Engineer: The target is a polymerase beta nucleotidyltransferase domain-containing protein from Microbacterium sp. Root553, or possibly one domain of it: MFASSVNRGVIWDNFEDLVAELQRILPVAYVWIAGSFITNKPEPDDLDLVFWCEDRFVQAVSDPRDMMMLQVIAQNQLRQATGLRLDTRIAHWHVHAEAASKRTPAHDAYVSARGYWDDFWLRRRSGAKTDPPVRSDALPRAGYLEIMLDGVDVL

The starting design is a 69-residue minibinder: GRDYDYYYRARIYKNDDGYYTVYFRIFDRFGNPVFYDDGYDEIRLTKEELLLLFQYGADFLFYYLYYKQ

Predicted complex (target, then binder):
């Protein structure tokens, strides 16, 4: 029998509220979730999130309050500002309909960001934070999950 | 434990009715897929079940496929 997690319940409710607020501002294509929240730790303390929003929609936001909310989320300031146990980033994805060999700066930026966050969330430290890095720190022994939110229907 | 005889990969969609649709595949620790004759690669979870999936991984998926279907 599987035991429920009180922390996961509370944190997920807060996450769903944040998603609803973010979706009021702009479409959110998908989110990556990571950290101890998706491990067998009985009661994780927070949820690590990367919200993937299309660059054209981010650029279109003009309401000052909406821009401030996006800044708070993008700068990982939500916990400090509200006490919610959500660690957040915003990453820009880009729709590139041409073949990948037909490179553009916007497509390159998206591919780079995707590679950065993929690598970031796959890593797991082998030793203490103060130890010199070792090769096993870079092995893809951790992971993340992708949750589709607004999907292709709004894009 | 024996540390992950199996793992899973999933894509998750939140439905308008508060349930989650999860498309998944289970792999053994060598990376071979463990898709079964029952044909299930798509399940529909409540929030509570989704959180169990996050915590227990493939063990929850095996339980769900065997018991809750």
């Amino acid at each position: 029998m599987f035991a429920s997690s009180v922390n996961r319940g509370v944190i997920w409710d807060n996450f769903e509220d944040l998603v609803a607020e973010l979706q009021r501002i702009l479409p959110v294509a998908y989110v990556w979730i990571a950290g101890s929240f998706i491990t067998n730790k009985p009661e994780p303390d927070d949820l690590d999130l990367v919200f993937w929003c299309e660059d054209r929609f981010v650029q279109a936001v003009s309401d000052p309050r909406d821009m401030m909310m996006l800044q708070v989320i993008a700068q990982n300031q939500l916990r400090q500002a509200t006490g919610l146990r959500l660690d957040t980033r915003i990453a820009h994805w880009h729709v590139h309909a041409e073949a990948a060999s037909k490179r553009t700066p916007a497509h390159d930026a998206y591919v780079s960001a995707r590679g950065y966050w993929d690598d970031f969330w796959l890593r797991r430290r082998s030793g203490a934070k103060t130890d010199p890095p070792v090769r096993s720190d870079a092995l893809p022994r951790a992971g993340y999950l992708e949750i589709m939110l607004d999907g292709v229907d709004v894009l | 434990g024996r540390d992950y005889d199996y793992y899973y990969r999933a894509r998750i969609y939140k439905n308008d009715d508060g349930y989650y649709t999860v498309y998944f595949r289970i792999f053994d620790r060598f990376g071979n897929p463990v898709f079964y004759d029952d044909g299930y690669d798509e399940i529909r979870l409540t929030k509570e079940e989704l959180l169990l999936l996050f915590q227990y991984g493939a063990d929850f998926l095996f339980y769900y496929l065997y018991y809750k279907q």

How does it sit?

Analyst: Every structure and every shift in binding here comes from computation, not measurement. The binder's first strand pairs with the target strand at E146 and M148. Its first helix sets L51 and F54 against a hydrophobic patch, where F54 reaches target W12, I33, F37, I38 and L145. Binder L52, Y56, F60 and Y63 gather around target F2, while K14 and K47 form salt bridges with target E16 and D13, respectively.

Engineer: The first step changes the binder with I12→W and Q55→R. I12 pairs with the target strand and touches its I147, while Q55 hydrogen-bonds to target R8. What happens?

Analyst: Predicted affinity is lower. The tryptophan touches target W12 and I147 but loses the backbone pairing. R55 hydrogen-bonds to the target backbone at A3 and N40, yet brings positive charge near R8. Lost pairing or repulsion could be responsible.

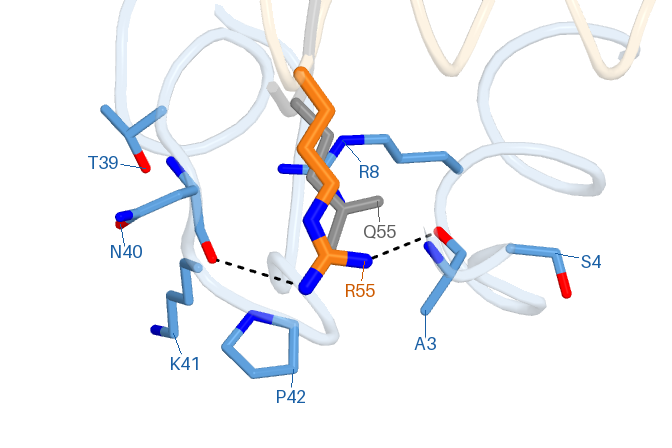
Q55→R near target A3, R8 and N40, with the old side chain gray, the new one orange and target residues blue. The close-ups each come from a single predicted structure, whose polar contacts are dashed; the text follows the consensus of the predictions, so the two can differ.

Engineer: Back on the starting design, what about Y20→M with Y56→P? Y20 hydrogen-bonds to target W12 and E16; Y56 touches target F2 and bonds to the backbone of A3.

Analyst: This is a far poorer predicted binder, with no reliable placement on the target. Both tyrosine hydroxyls are gone, and proline may disrupt the first helix, but those effects cannot be separated.

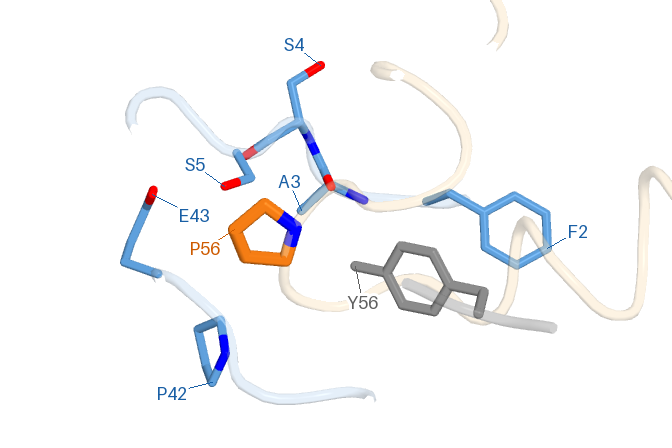
Y56→P near target F2 and A3, with the variant laid onto the earlier design's pose.

Engineer: And I12→Q with Y13→F? Both are in the first strand, where I12 meets target I147 and Y13 meets M148.

Analyst: The pair is computed to be unfavorable. Q12 still touches target I147 but loses the backbone hydrogen bonds, and F13 has no lasting contact. Glutamine may support the strand less well than beta-branched isoleucine.

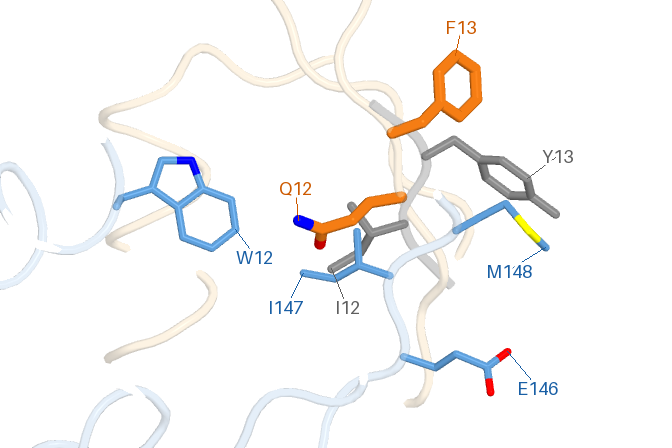
I12→Q and Y13→F beside target E146, I147 and M148.

Engineer: Next come Y4→I and Y56→I. Y4, in a loop, only grazes target N40, while Y56 engages target F2 and A3.

Analyst: The variant is predicted to bind worse. I4 has no stable contact. I56 still touches target F2 but cannot make the hydrogen bond to A3, and binder F60 and Y63 lose F2. That suggests Y56 helps organize this cluster.

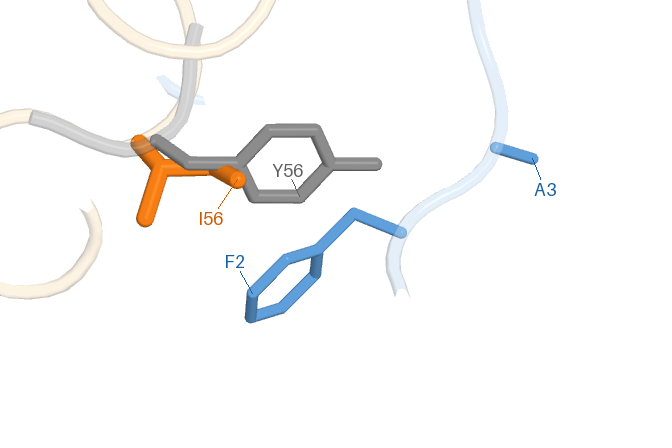
Y56→I next to target F2 and A3.

Engineer: How do L51→V and F54→Y fare? L51 lies against target R8, W12 and F37, and F54 sits in the hydrophobic patch.

Analyst: Predicted affinity is far lower. The shorter valine no longer reaches target F37. Y54 keeps the same neighbors, but its hydroxyl may be costly to bury among nonpolar side chains.

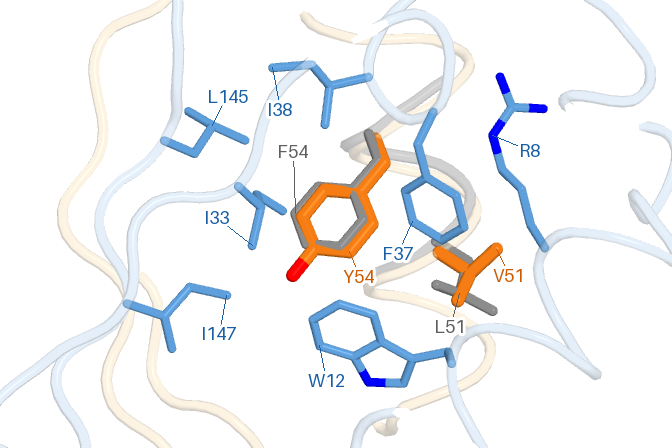
L51→V and F54→Y among target R8, W12, I33, F37 and I38.

Engineer: What about L50→M and F62→I? L50, in the first helix, touches target W12. F62, in the second, has no regular target contact.

Analyst: This is a far better predicted binder, and it becomes the running best. Neither new residue holds a target contact. Binder K14 trades its salt bridge for packing against target E16 and L149 and a backbone bond with M148, while binder R11 slips off M148. Repacking within the binder may reseat the strand, though the contacts do not show which change matters.

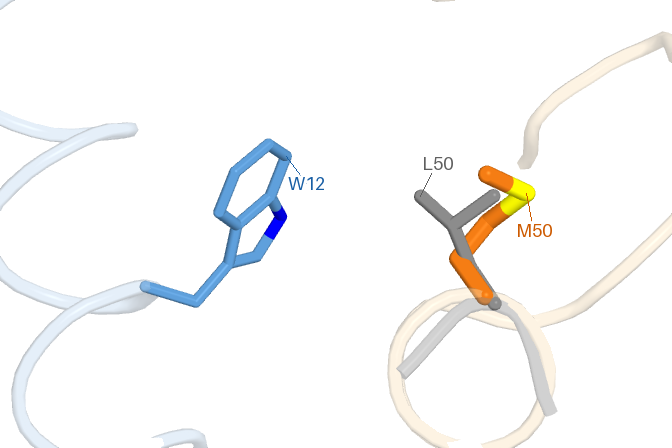
L50→M beside target W12.

Engineer: Carrying M50 and I62 forward, take I12→L and F60→H. I12 now touches target I147 and pairs with M148; F60 rests on target F2.

Analyst: The combination is computed to be strongly unfavorable. L12 keeps those contacts and even pairs with target E146, and H60 still meets F2, so the contacts do not explain it. Lost beta-branching or a more polar ring against F2 might contribute.

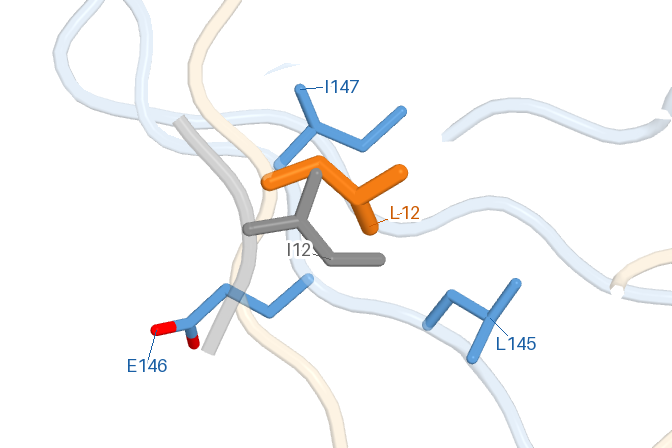
I12→L alongside target L145, E146 and I147.

Engineer: Then A10→L with F54→L? A10, in the first strand, has no lasting target contact, whereas F54 spans the hydrophobic patch.

Analyst: The result is predicted to bind far worse. L10 gains no contact, L54 reaches only target W12, and binder K14 loses target M148 and L149. Leucine is probably too small to replace the ring.

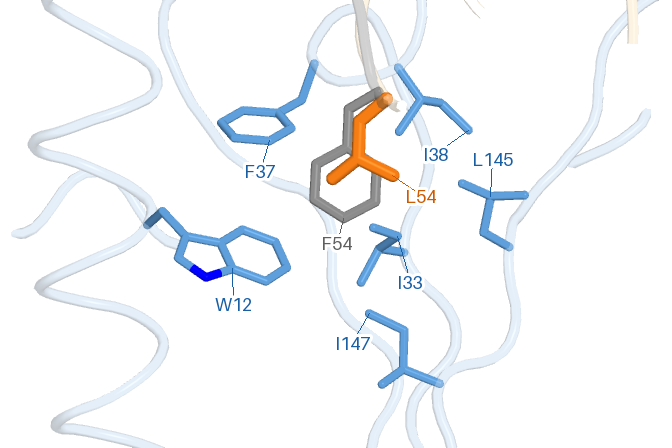
F54→L facing target W12, I33, F37, I38 and L145.

Engineer: Suppose F54→L comes with K47→L instead. K47, in the first helix, leans on target W12 and forms the salt bridge with D13.

Analyst: Again, predicted affinity is far lower. L47 keeps target W12 but has no charge for D13. L54 touches target W12, I33 and F37 while missing I38 and L145, and binder K14 again lets go of M148 and L149. An underfilled patch is a plausible shared cause.

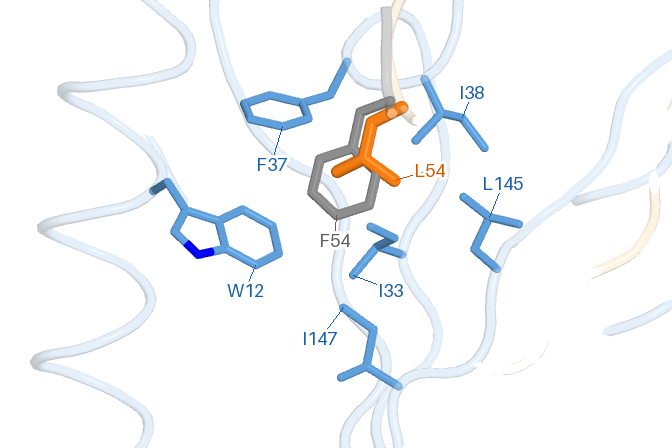
F54→L near target W12, I33, F37, I38 and L145.

Engineer: What of I12→Y and F60→M, at the strand contact with target I147 and M148 and the helix contact with target F2?

Analyst: They give a far poorer predicted binder. Y12 keeps its backbone bond and adds target L145, and M60 still touches F2. The contacts offer little explanation, though shape may matter at both positions.

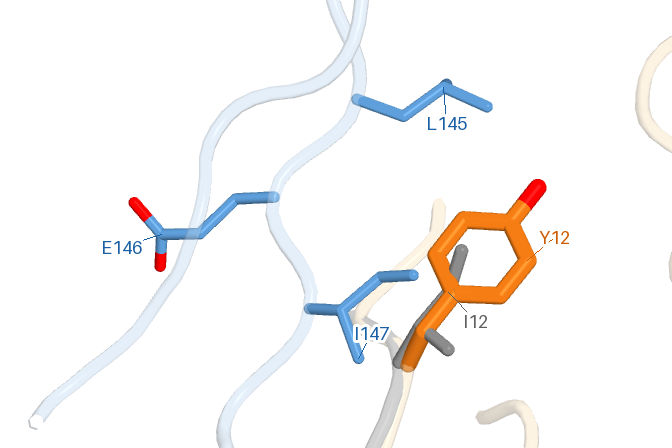
I12→Y beside target L145, E146 and I147.

Engineer: Now R11→E and F54→H. In the running best, R11 only brushes target E146 and M148, and F54 still occupies the patch.

Analyst: These are computed to be highly unfavorable, and no dependable binding arrangement emerges. Glutamate could repel target E146, while histidine would bring polar nitrogens into a nonpolar site.

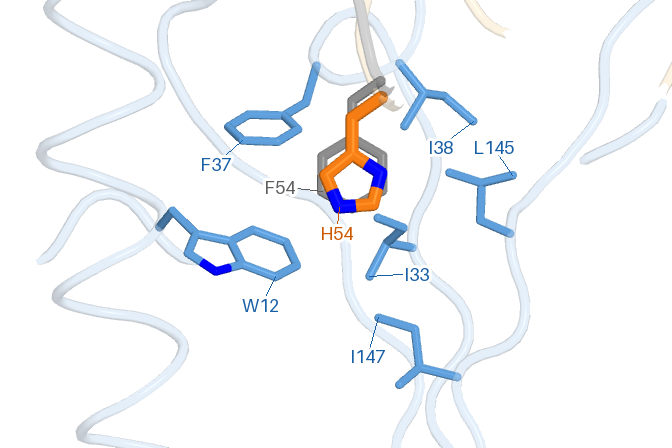
F54→H among target W12, I33, F37, I38 and L145.

Engineer: And F60→R with Y63→S in the second helix? Both original rings touch target F2, and Y63 also reaches target M1.

Analyst: The design is predicted to bind much worse. It shifts on the target, with R60 still against F2 and S63 out of contact. Binder K14 loses target M148 and L149, and binder Y20 stops packing against target W12. The aromatic pair probably helps hold the binder in position.

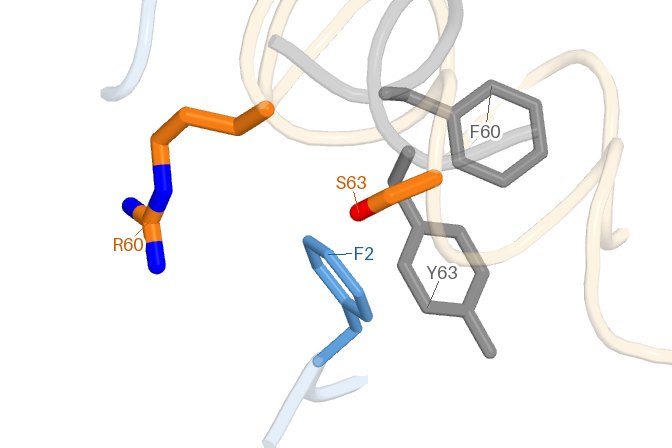
F60→R and Y63→S around target F2, with the old binder laid onto the new pose.

Engineer: What follows from D5→R and K47→R? D5 is a loop residue without a regular target contact; K47 engages target W12 and D13.

Analyst: Predicted affinity is about the same, so the running best stands. R5 stays clear of the target. R47 keeps both interactions and adds a hydrogen bond to the backbone of target G9. Either long, positive side chain seems to suit this spot.

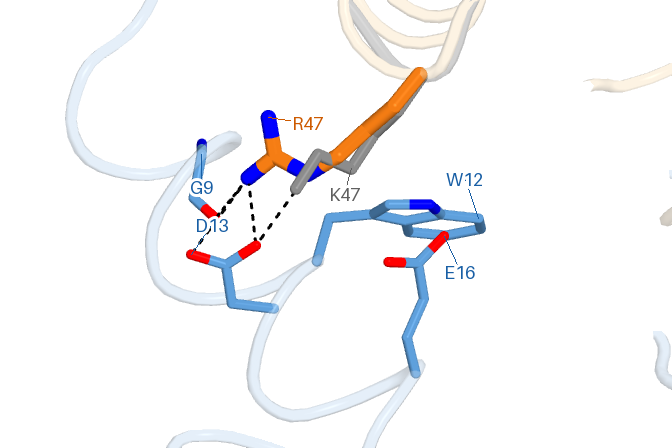
K47→R near target G9, W12 and D13.

Engineer: Consider Y8→N with F54→Y. Y8, in the first strand, touches target L145, which also borders F54 in the patch.

Analyst: This variant is a much poorer predicted binder. N8 loses target L145, while Y54 retains the phenylalanine's neighbors. A buried hydroxyl would fit both steps containing Y54, but neither isolates it.

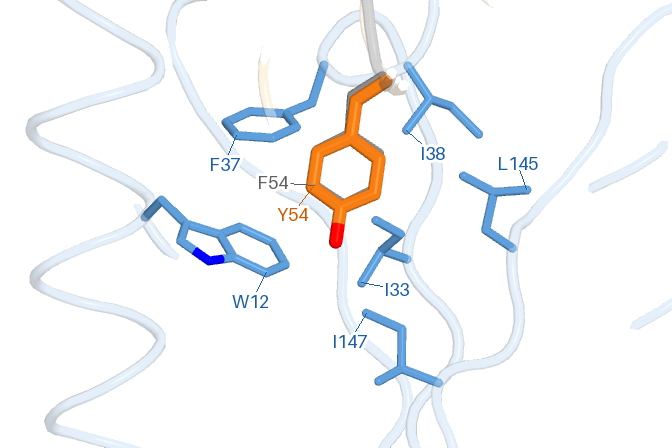
F54→Y against target W12, I33, F37, I38 and L145.

Engineer: What about Y36→D and T46→S? Both lie in binder loops, and neither has a persistent target contact.

Analyst: Together they are computed to be favorable, giving a new running best. D36 and S46 make no lasting target contact either, but binder I12 now also touches target L145. The benefit may be indirect, through loop geometry or charge; the contacts leave it largely unexplained.

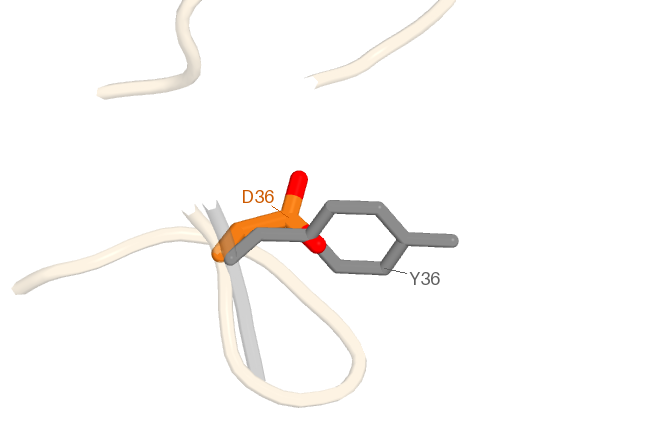
Y36→D, with no target residue close enough to be drawn.

Engineer: With D36 and S46 kept, how do F54→W and F60→A do? F54 is in the hydrophobic patch and F60 is against target F2.

Analyst: Predicted affinity is far lower. W54 extends to target I147, but binder I12 loses L145 and I147, and binder Y13 loses M148. The larger ring may crowd the strand aside. A60 still touches target F2, though with much less surface to offer.

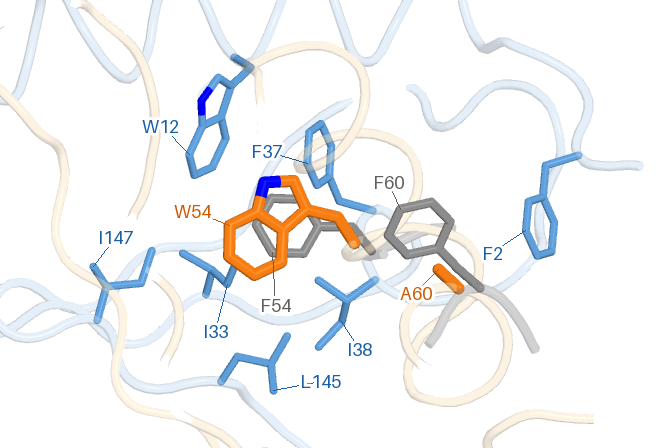
F54→W and F60→A with target F2, W12, F37, L145 and I147.

Engineer: And Y20→M with Y63→R? Y20, in the second strand, hydrogen-bonds to target W12 and E16, while Y63 lies on target F2.

Analyst: The pair is predicted to bind far worse. M20 touches target W12 and I147 but loses both hydrogen bonds, and R63 stays on F2 without an aromatic ring. Losing the Y20 hydroxyl could contribute here and in the earlier step with M20.

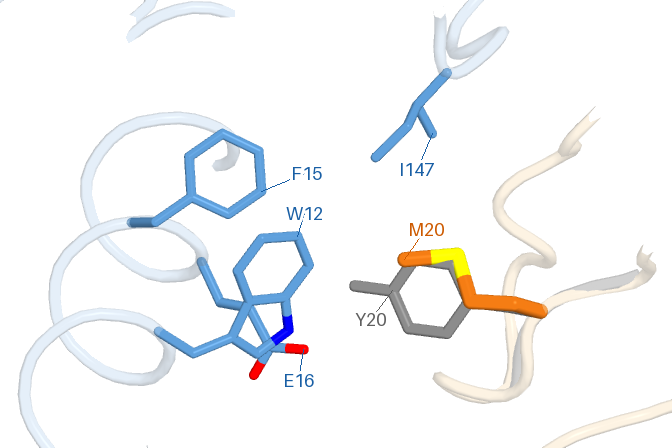
Y20→M near target W12, E16 and I147.

Engineer: Which design is best overall?

Analyst: The one carrying L50→M, F62→I, Y36→D and T46→S. It is a far better predicted binder than the start, with a confidently modelled interface, although none of those new residues steadily touches the target.

Its sequence is: GRDYDYYYRARIYKNDDGYYTVYFRIFDRFGNPVFDDDGYDEIRLSKEEMLLLFQYGADFLIYYLYYKQ

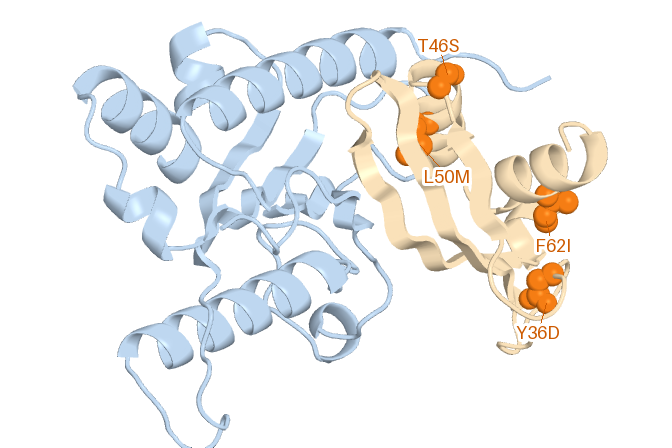
The whole final complex, with the target pale blue, the binder pale orange and side chains that differ from the start as orange spheres.

Engineer: So what does this target want from a binder?

Analyst: Changes came in pairs, so individual preferences are inferences. The predictions favor phenylalanine at binder position 54, filling the patch of target W12, I33, F37, I38 and L145, with L51 alongside. They favor beta-branched I12 in a strand paired at target M148, supported by binder Y8, Y13 and K14. Around target F2, they favor aromatic side chains at binder 56, 60 and 63, next to L52.

Among polar contacts, they favor binder Y20 bonding to target W12 and E16, neutral Q55 beside target R8, and lysine or arginine at 47 facing target D13. They argue against smaller, larger or more polar residues at 54, replacing I12, stripping the rings around target F2, proline at 56, and like charges near target R8 or E146. Extra contacts alone do not ensure higher predicted affinity; the gains come from keeping these anchors and adjusting the binder around them.